Mutations in an antibody Fv directed against a RidA family protein

A surface that mixes exposed hydrophobic side chains with charged ones poses a double problem: a binder must cover the former without burying the latter unpaired. The site considered here, on a RidA family protein from Alphaproteobacteria, was of this kind, with helices presenting valine, leucine and tyrosine among numerous acidic and basic residues. No binding was measured; all structures and outcomes were predicted.

Target sequence: MADNGVKILDPDGAFKPTGTWSLGTRAGDFVFVAGMRGLDPKTNLLVEGVEARITQAFLNMQLIAKSEGATLQDAVRLVVYVTDMDLYRGVTNQVQEKLWDGGPFPPRTILEVAGLNQEDFFEVEGTFYAPQ

Starting Fv: VH: EVQLVESGGGLVQPDGSLRLSCAVSGYTLAGGRYSNWIRQAPGKGLEWVASVDRDGNAYYNPSVKGRITISRDDSKNTFYLQMNSLRAEDTAVYYCARYASEEDDEPQLVWGQGTLVTVSS VL: DIQLTQSPSSLSASVGDRVTITCRASQSNKKPGFIIRNWYQQKPGKAPKLLIYAASLLVSGVPSRFSGSGSGTDFTLTISSLQPEDFATYYCQQRLSYLWTFGQGTKVEIK

Numbering was sequential along each chain, with no antibody scheme applied. In the starting model, light I36, Y53, L57 and R95 covered a patch formed by target V50, L87, Y88 and V91. Around it, heavy R33 and R54 and light K31 paired with target carboxylates. Each mutant was built on, and compared with, the best design so far, termed the incumbent.

(1) When light F34V was introduced into the starting design, predicted binding improved. In CDR-L1, the phenylalanine had packed against target E119, D120 and F121 while its backbone hydrogen-bonded to target Y88. Valine kept that bond and the F121 contact but withdrew from the acids, which plausibly spared them an aromatic neighbour that hindered their solvation. This mutant became the incumbent.

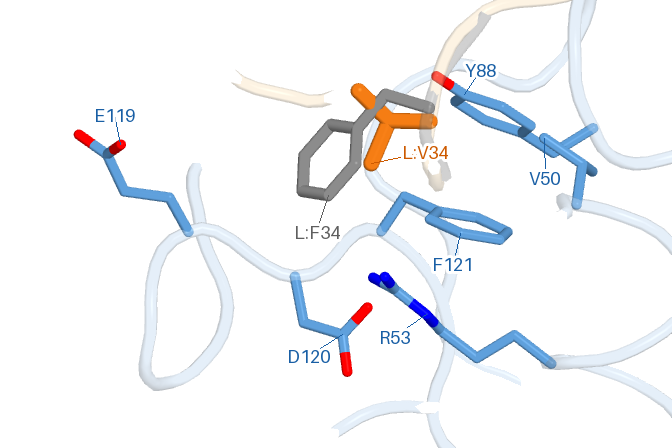
Light F34V near target Y88, E119, D120 and F121, with the old side chain gray, the new one orange and target residues blue. Only one of the repeated predictions is pictured each time, with dashes for its possible hydrogen bonds; the description keeps to bonds found in a majority of the models.

(2) Light L57F amounted to a neutral change in the prediction. Leucine and phenylalanine at this CDR-L2 position both lay against target E51, V91 and Q94, so the ring reached no new partner. Light Y53 gained a hydrogen bond to target Q94, but the incumbent stood.

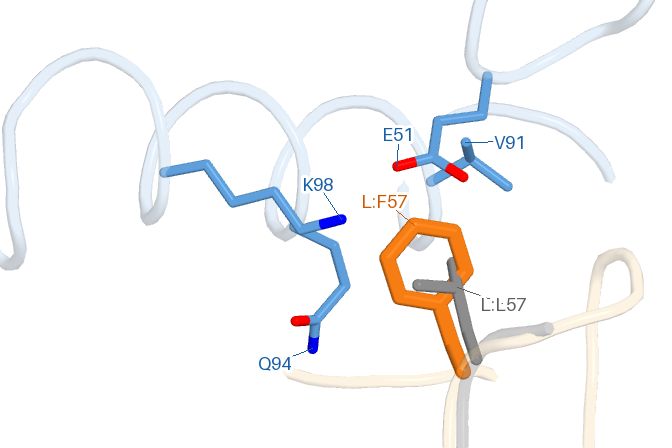
Light L57F beside target E51, V91 and Q94.

(3) Heavy R33K + light A54G + light S56V yielded a binder predicted to grip far less firmly. Heavy R33, in CDR-H1, had formed salt bridges with target D84 and E112. In CDR-L2, light A54 had grazed target V91, and light S56 had hydrogen-bonded to target E51 through a hydroxyl that valine lacks. The mutant could not be placed reliably on the target, and no single mutation could be blamed.

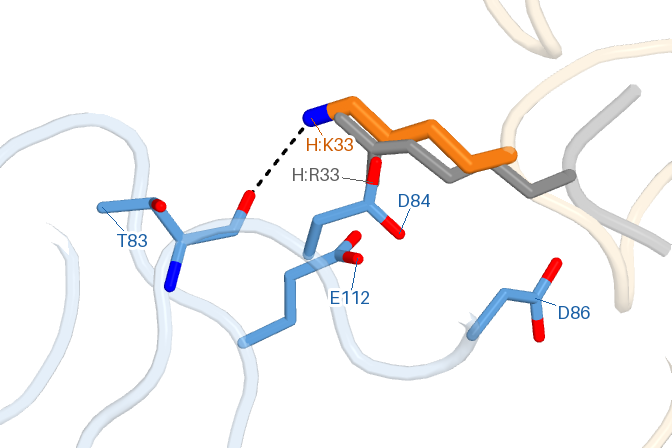
Heavy R33K with target T83, D84, D86 and E112.

(4) For predicted binding, heavy D104G + light L96I was harmful. Heavy D104 in CDR-H3 had brushed target N93, and light L96 in CDR-L3 had brushed target L87 and Y88; neither replacement kept a steady contact. Heavy R33 and Y99 gained contacts with target D86, while heavy E103 lost a backbone hydrogen bond to target N93. Glycine may have loosened the loop, although the two mutations were not separated.

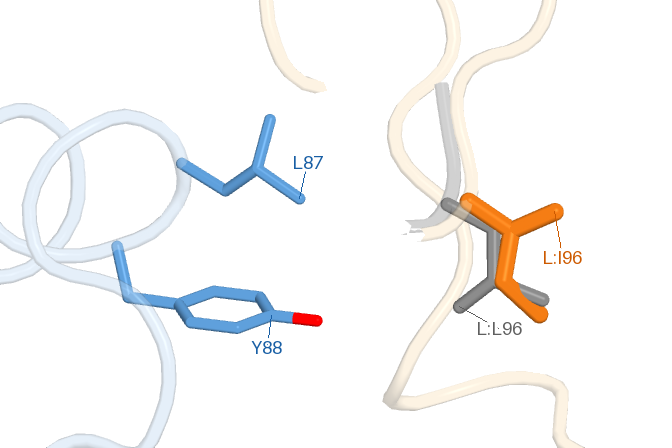
Light L96I near target L87 and Y88.

(5) With light Y53R + A54K + L57I introduced, predicted affinity fell sharply, and no dependable binding mode emerged. The framework residue Y53 and its CDR-L2 neighbours had all touched target V91, with L57 also reaching target E51 and Q94. Bringing positive charges against this valine was probably costly, though the branching of isoleucine may also have mattered.

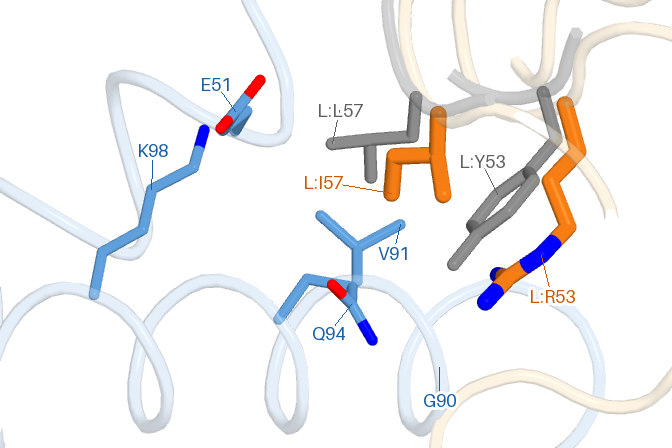
Light L57I and Y53R, laid onto the earlier pose, near target E51, V91 and Q94.

(6) Heavy Y99E + light V34A + light I35L made for a far worse binder in the model, with no trustworthy pose. Heavy Y99, in CDR-H3, had skirted target D86 and L87, where glutamate would meet a like charge and a hydrophobic side chain. Alanine offered target F121 less surface than light V34 had, while light I35 had only grazed target V50. Repulsion and lost packing were both plausible causes.

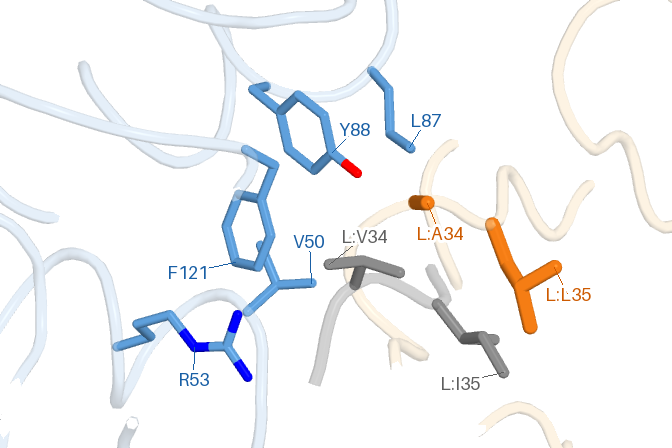
Light V34A and I35L near target V50, Y88 and F121.

(7) When light Y53P + S97T was introduced, predicted binding declined steeply and the pose became uncertain. Proline removed the ring that had covered target V91 and may have distorted the framework strand. The threonine was a milder change, at a CDR-L3 position on the fringe of target D84 and L87. Proline was therefore the likelier cause, though not an isolated one.

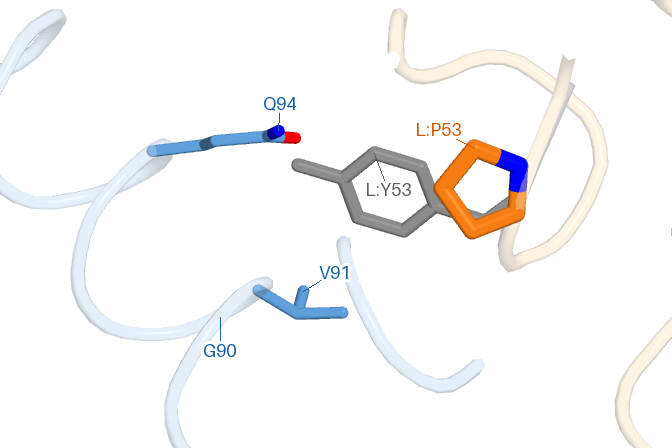
Light Y53P opposite target G90, V91 and Q94.

(8) Heavy R33K + light R95Q was computed to be neutral. Lysine kept the packing on target D84 and E112 and the salt bridge to E112, but lost that to D84. It also hydrogen-bonded to the target T83 backbone and, through its own backbone, to target D86. In CDR-L3, glutamine lay against target L87 as arginine had, suggesting that this contact needed no charge. Heavy E103 lost its backbone bond to target N93. The tolerance of lysine here pointed to the light-chain mutations as the trouble in mutant 3.

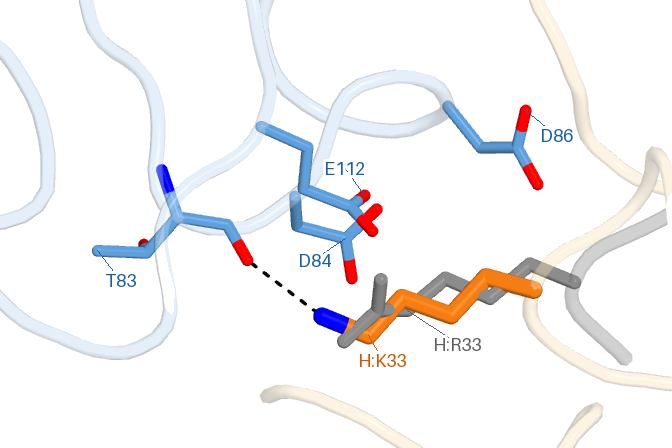
Heavy R33K among target T83, D84, D86 and E112.

(9) Light V34Y + Y53D + R95Y yielded a much weaker predicted grip, with no settled pose. It returned a large ring to the position beside target F121, set a carboxylate against target V91, and put a rigid ring where a flexible side chain had lain on target L87. Crowding or charge burial could each have been responsible.

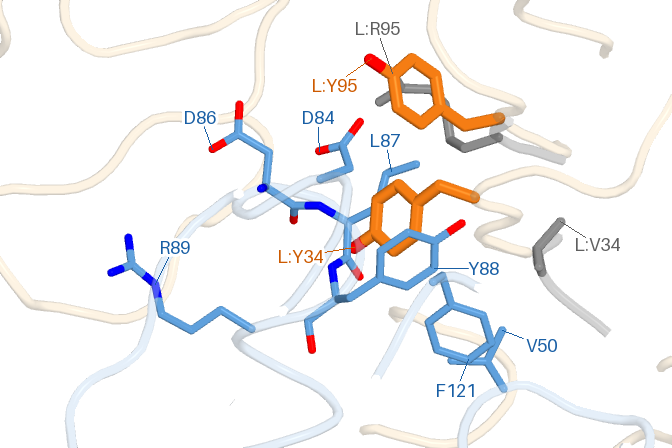
Light V34Y and R95Y, laid onto the earlier pose, near target L87, Y88 and F121.

(10) For predicted binding, heavy R33K + heavy D104S + light L57F was beneficial. Heavy K33 again packed on target D84 and E112 and hydrogen-bonded with target T83 and D86, now without salt bridges. Heavy S104 brushed target N93 as aspartate had, and light F57 met target E51 and Q94 but left V91. Elsewhere, heavy Y99 settled against target D86, heavy E103 lost its bond to target N93, and heavy D105 approached the like charge of target E97. Since R33K and L57F had appeared in neutral mutants, the gain may have come from D104S or from the combination. All three were carried forward in the new incumbent.

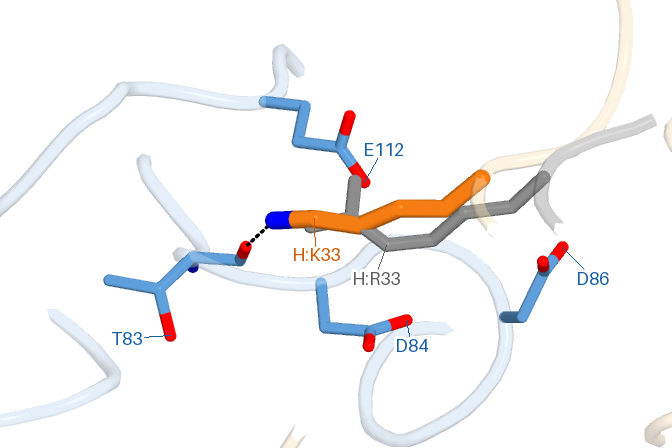
Heavy R33K facing target T83, D84, D86 and E112.

(11) With heavy R54K + light I36P introduced, predicted affinity fell greatly, and the complex could not be modelled with confidence. Heavy R54, in CDR-H2, had formed a salt bridge with target E112, which the shorter lysine might not reach. Light I36 had packed against target V50, L87 and Y88; proline would cover less of this patch and constrain CDR-L1.

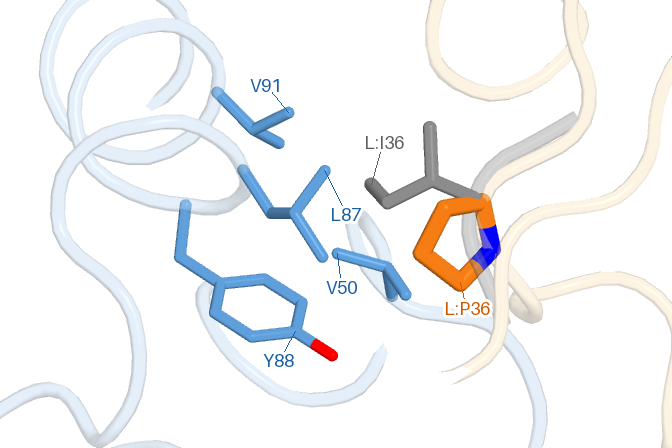
Light I36P, laid onto the earlier pose, against target V50, L87 and Y88.

(12) Heavy G32I + K33G made for a far worse predicted binder, lacking a reliable pose. Isoleucine added bulk where glycine had just reached target D86. The new glycine removed the side chain that had lain along target D84 and E112 and bonded to the T83 backbone. The pair presumably left CDR-H1 poorly matched to this acidic surface.

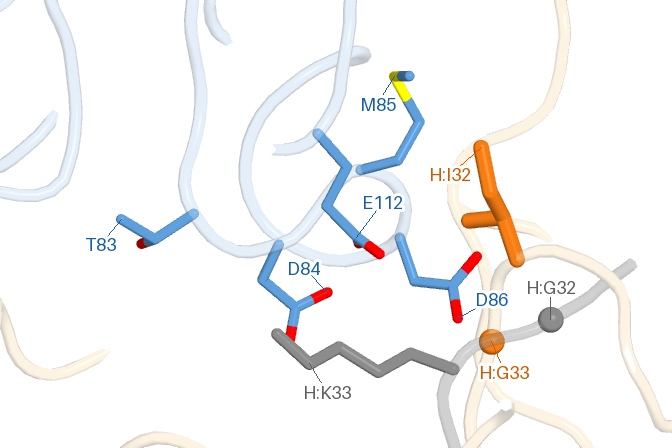
Heavy K33G and G32I, laid onto the earlier pose, near target T83, D84, D86 and E112.

(13) When heavy E102G + light G33P + light R95Y was introduced, predicted binding declined severely and the pose was unresolved. Heavy E102, in CDR-H3, had lightly touched the oppositely charged target R89. Light G33 had lain near target E48, G49, V50, R53 and F121, where proline would restrict the backbone and remove its amide hydrogen. Light R95Y again put a ring by target L87, but, as in mutant 9, its own effect could not be distinguished.

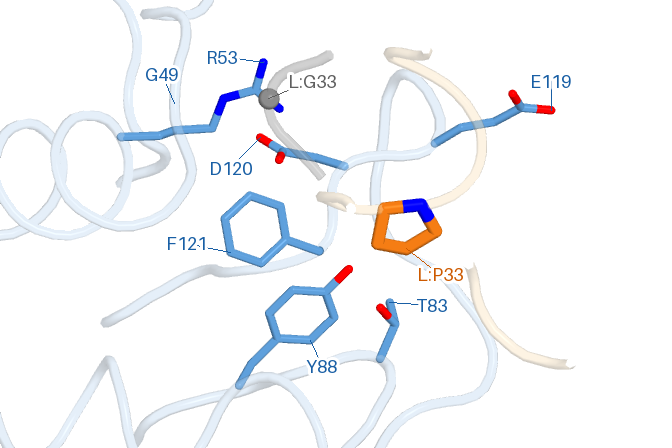
Light G33P, laid onto the earlier pose, near target G49, R53 and F121.

(14) Heavy T28S was a neutral change by prediction. Neither residue at this CDR-H1 position made steady contact with the target, consistent with a methyl group being dispensable there. The incumbent was retained.

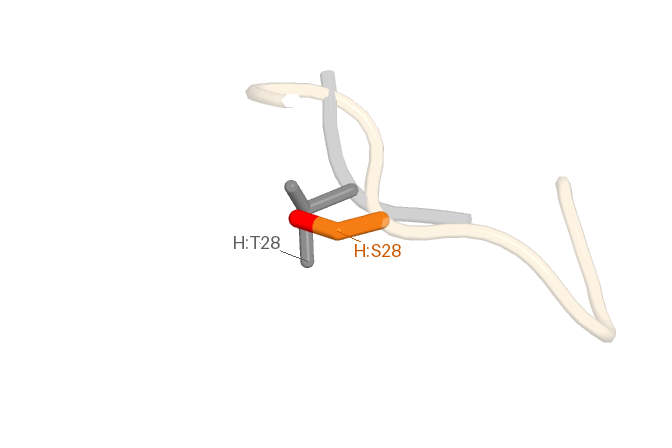
Heavy T28S, with no target residue close enough to be drawn.

(15) Light I36W + A54F yielded a binder expected to grip far less firmly, and no convincing pose was found. Isoleucine had fitted against target V50, L87 and Y88, and alanine had just reached target V91. The large rings probably overfilled this space, hydrophobic though it was.

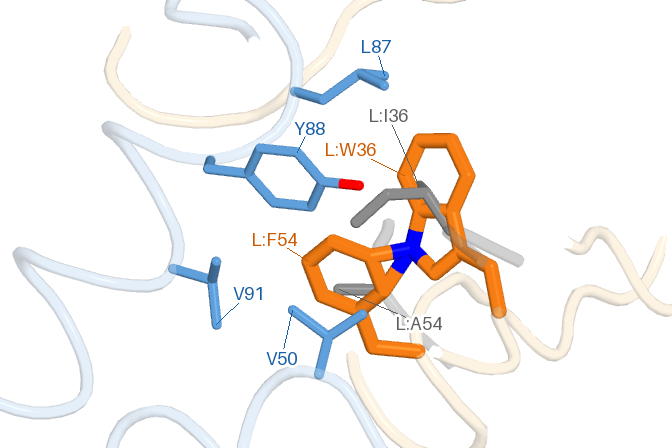
Light I36W and A54F, laid onto the earlier pose, near target V50, L87, Y88 and V91.

(16) For predicted binding, heavy E103D + light G33S + light F57L was harmful. Heavy D103 formed a salt bridge with target R89, where glutamate had held no steady contact. Light S33 packed on target E48 and hydrogen-bonded to target R53 and the V50 backbone, replacing the faint contacts of glycine, while light L57 regained target V91. Heavy K33 also paired with target E112, and the heavy D105 backbone bonded to target Q94. These added contacts did not explain the decline, and the incumbent remained.

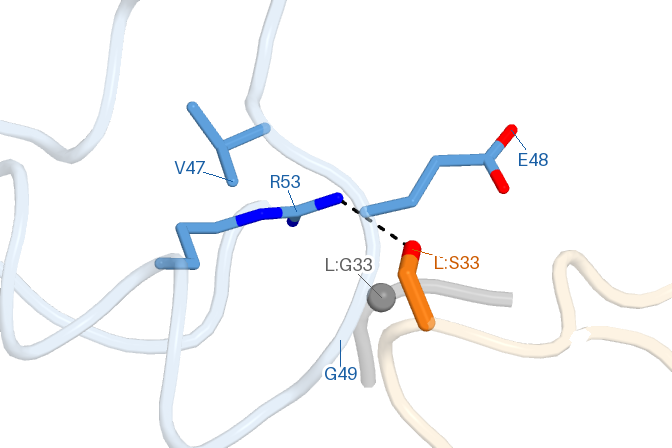
Light G33S beside target E48, G49 and R53.

(17) With heavy E103R + light R37Y introduced, predicted affinity rose. The new arginine in CDR-H3 only grazed target R89, itself positive, and light position 37 in CDR-L1 made no steady target contact before or after. Heavy D105 no longer lay near target E97, so a shift of the loop may have relieved repulsion. Direct contacts did not account for the gain, and both mutations were carried forward.

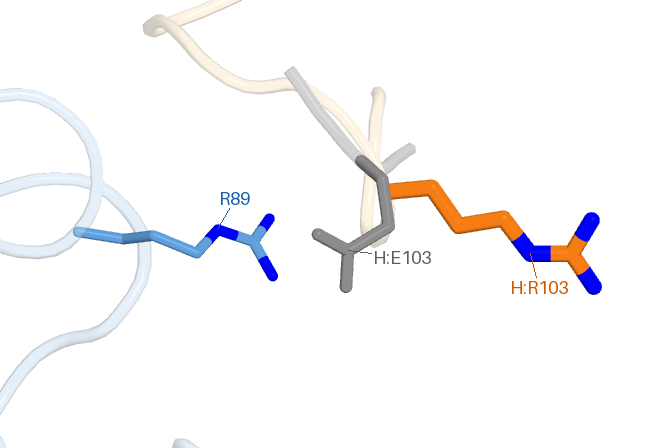
Heavy E103R near target R89.

Mutant 17 was the best design overall, combining heavy R33K, E103R and D104S with light F34V, R37Y and L57F. It was predicted to bind far better than the starting Fv, although its interface was modelled with only moderate confidence.

Final Fv: VH: EVQLVESGGGLVQPDGSLRLSCAVSGYTLAGGKYSNWIRQAPGKGLEWVASVDRDGNAYYNPSVKGRITISRDDSKNTFYLQMNSLRAEDTAVYYCARYASERSDEPQLVWGQGTLVTVSS VL: DIQLTQSPSSLSASVGDRVTITCRASQSNKKPGVIIYNWYQQKPGKAPKLLIYAASFLVSGVPSRFSGSGSGTDFTLTISSLQPEDFATYYCQQRLSYLWTFGQGTKVEIK

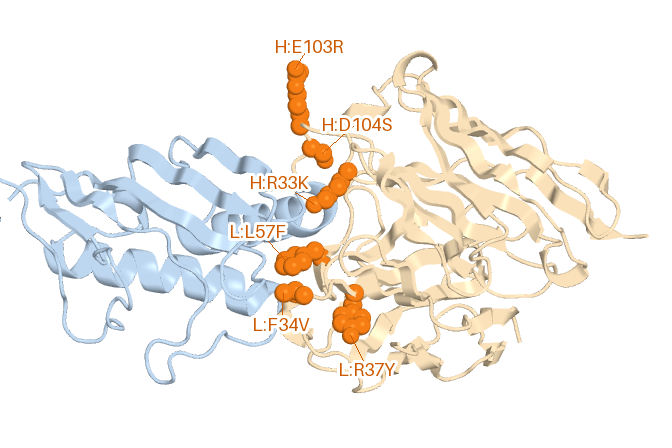
The final complex, with the target pale blue, the binder pale orange and side chains differing from the start as orange spheres.

The predictions favored a closely fitted cover for the hydrophobic patch: isoleucine at light 36 against target V50, L87 and Y88, tyrosine at light 53 over target G90, V91 and Q94, and leucine or phenylalanine at light 57. Arginine or glutamine at light 95 could lie on target L87. The one isolated gain favored valine over phenylalanine at light 34, preserving contact with target F121 and the backbone bond to Y88.

At the acidic rim, the favored designs kept lysine or arginine at heavy 33 by target D84 and E112, heavy R54 paired with target E112, and light K31 with target E119. CDR-H3 contributed Y99 against target D86, and backbone hydrogen bonds from S101 and D105 to target R89 and N93. Prolines at the interface, charges against target V91 and large rings at light 36 and 54 were disfavored, though only ever tested alongside other mutations. Additional salt bridges and hydrogen bonds did not by themselves ensure better predicted binding.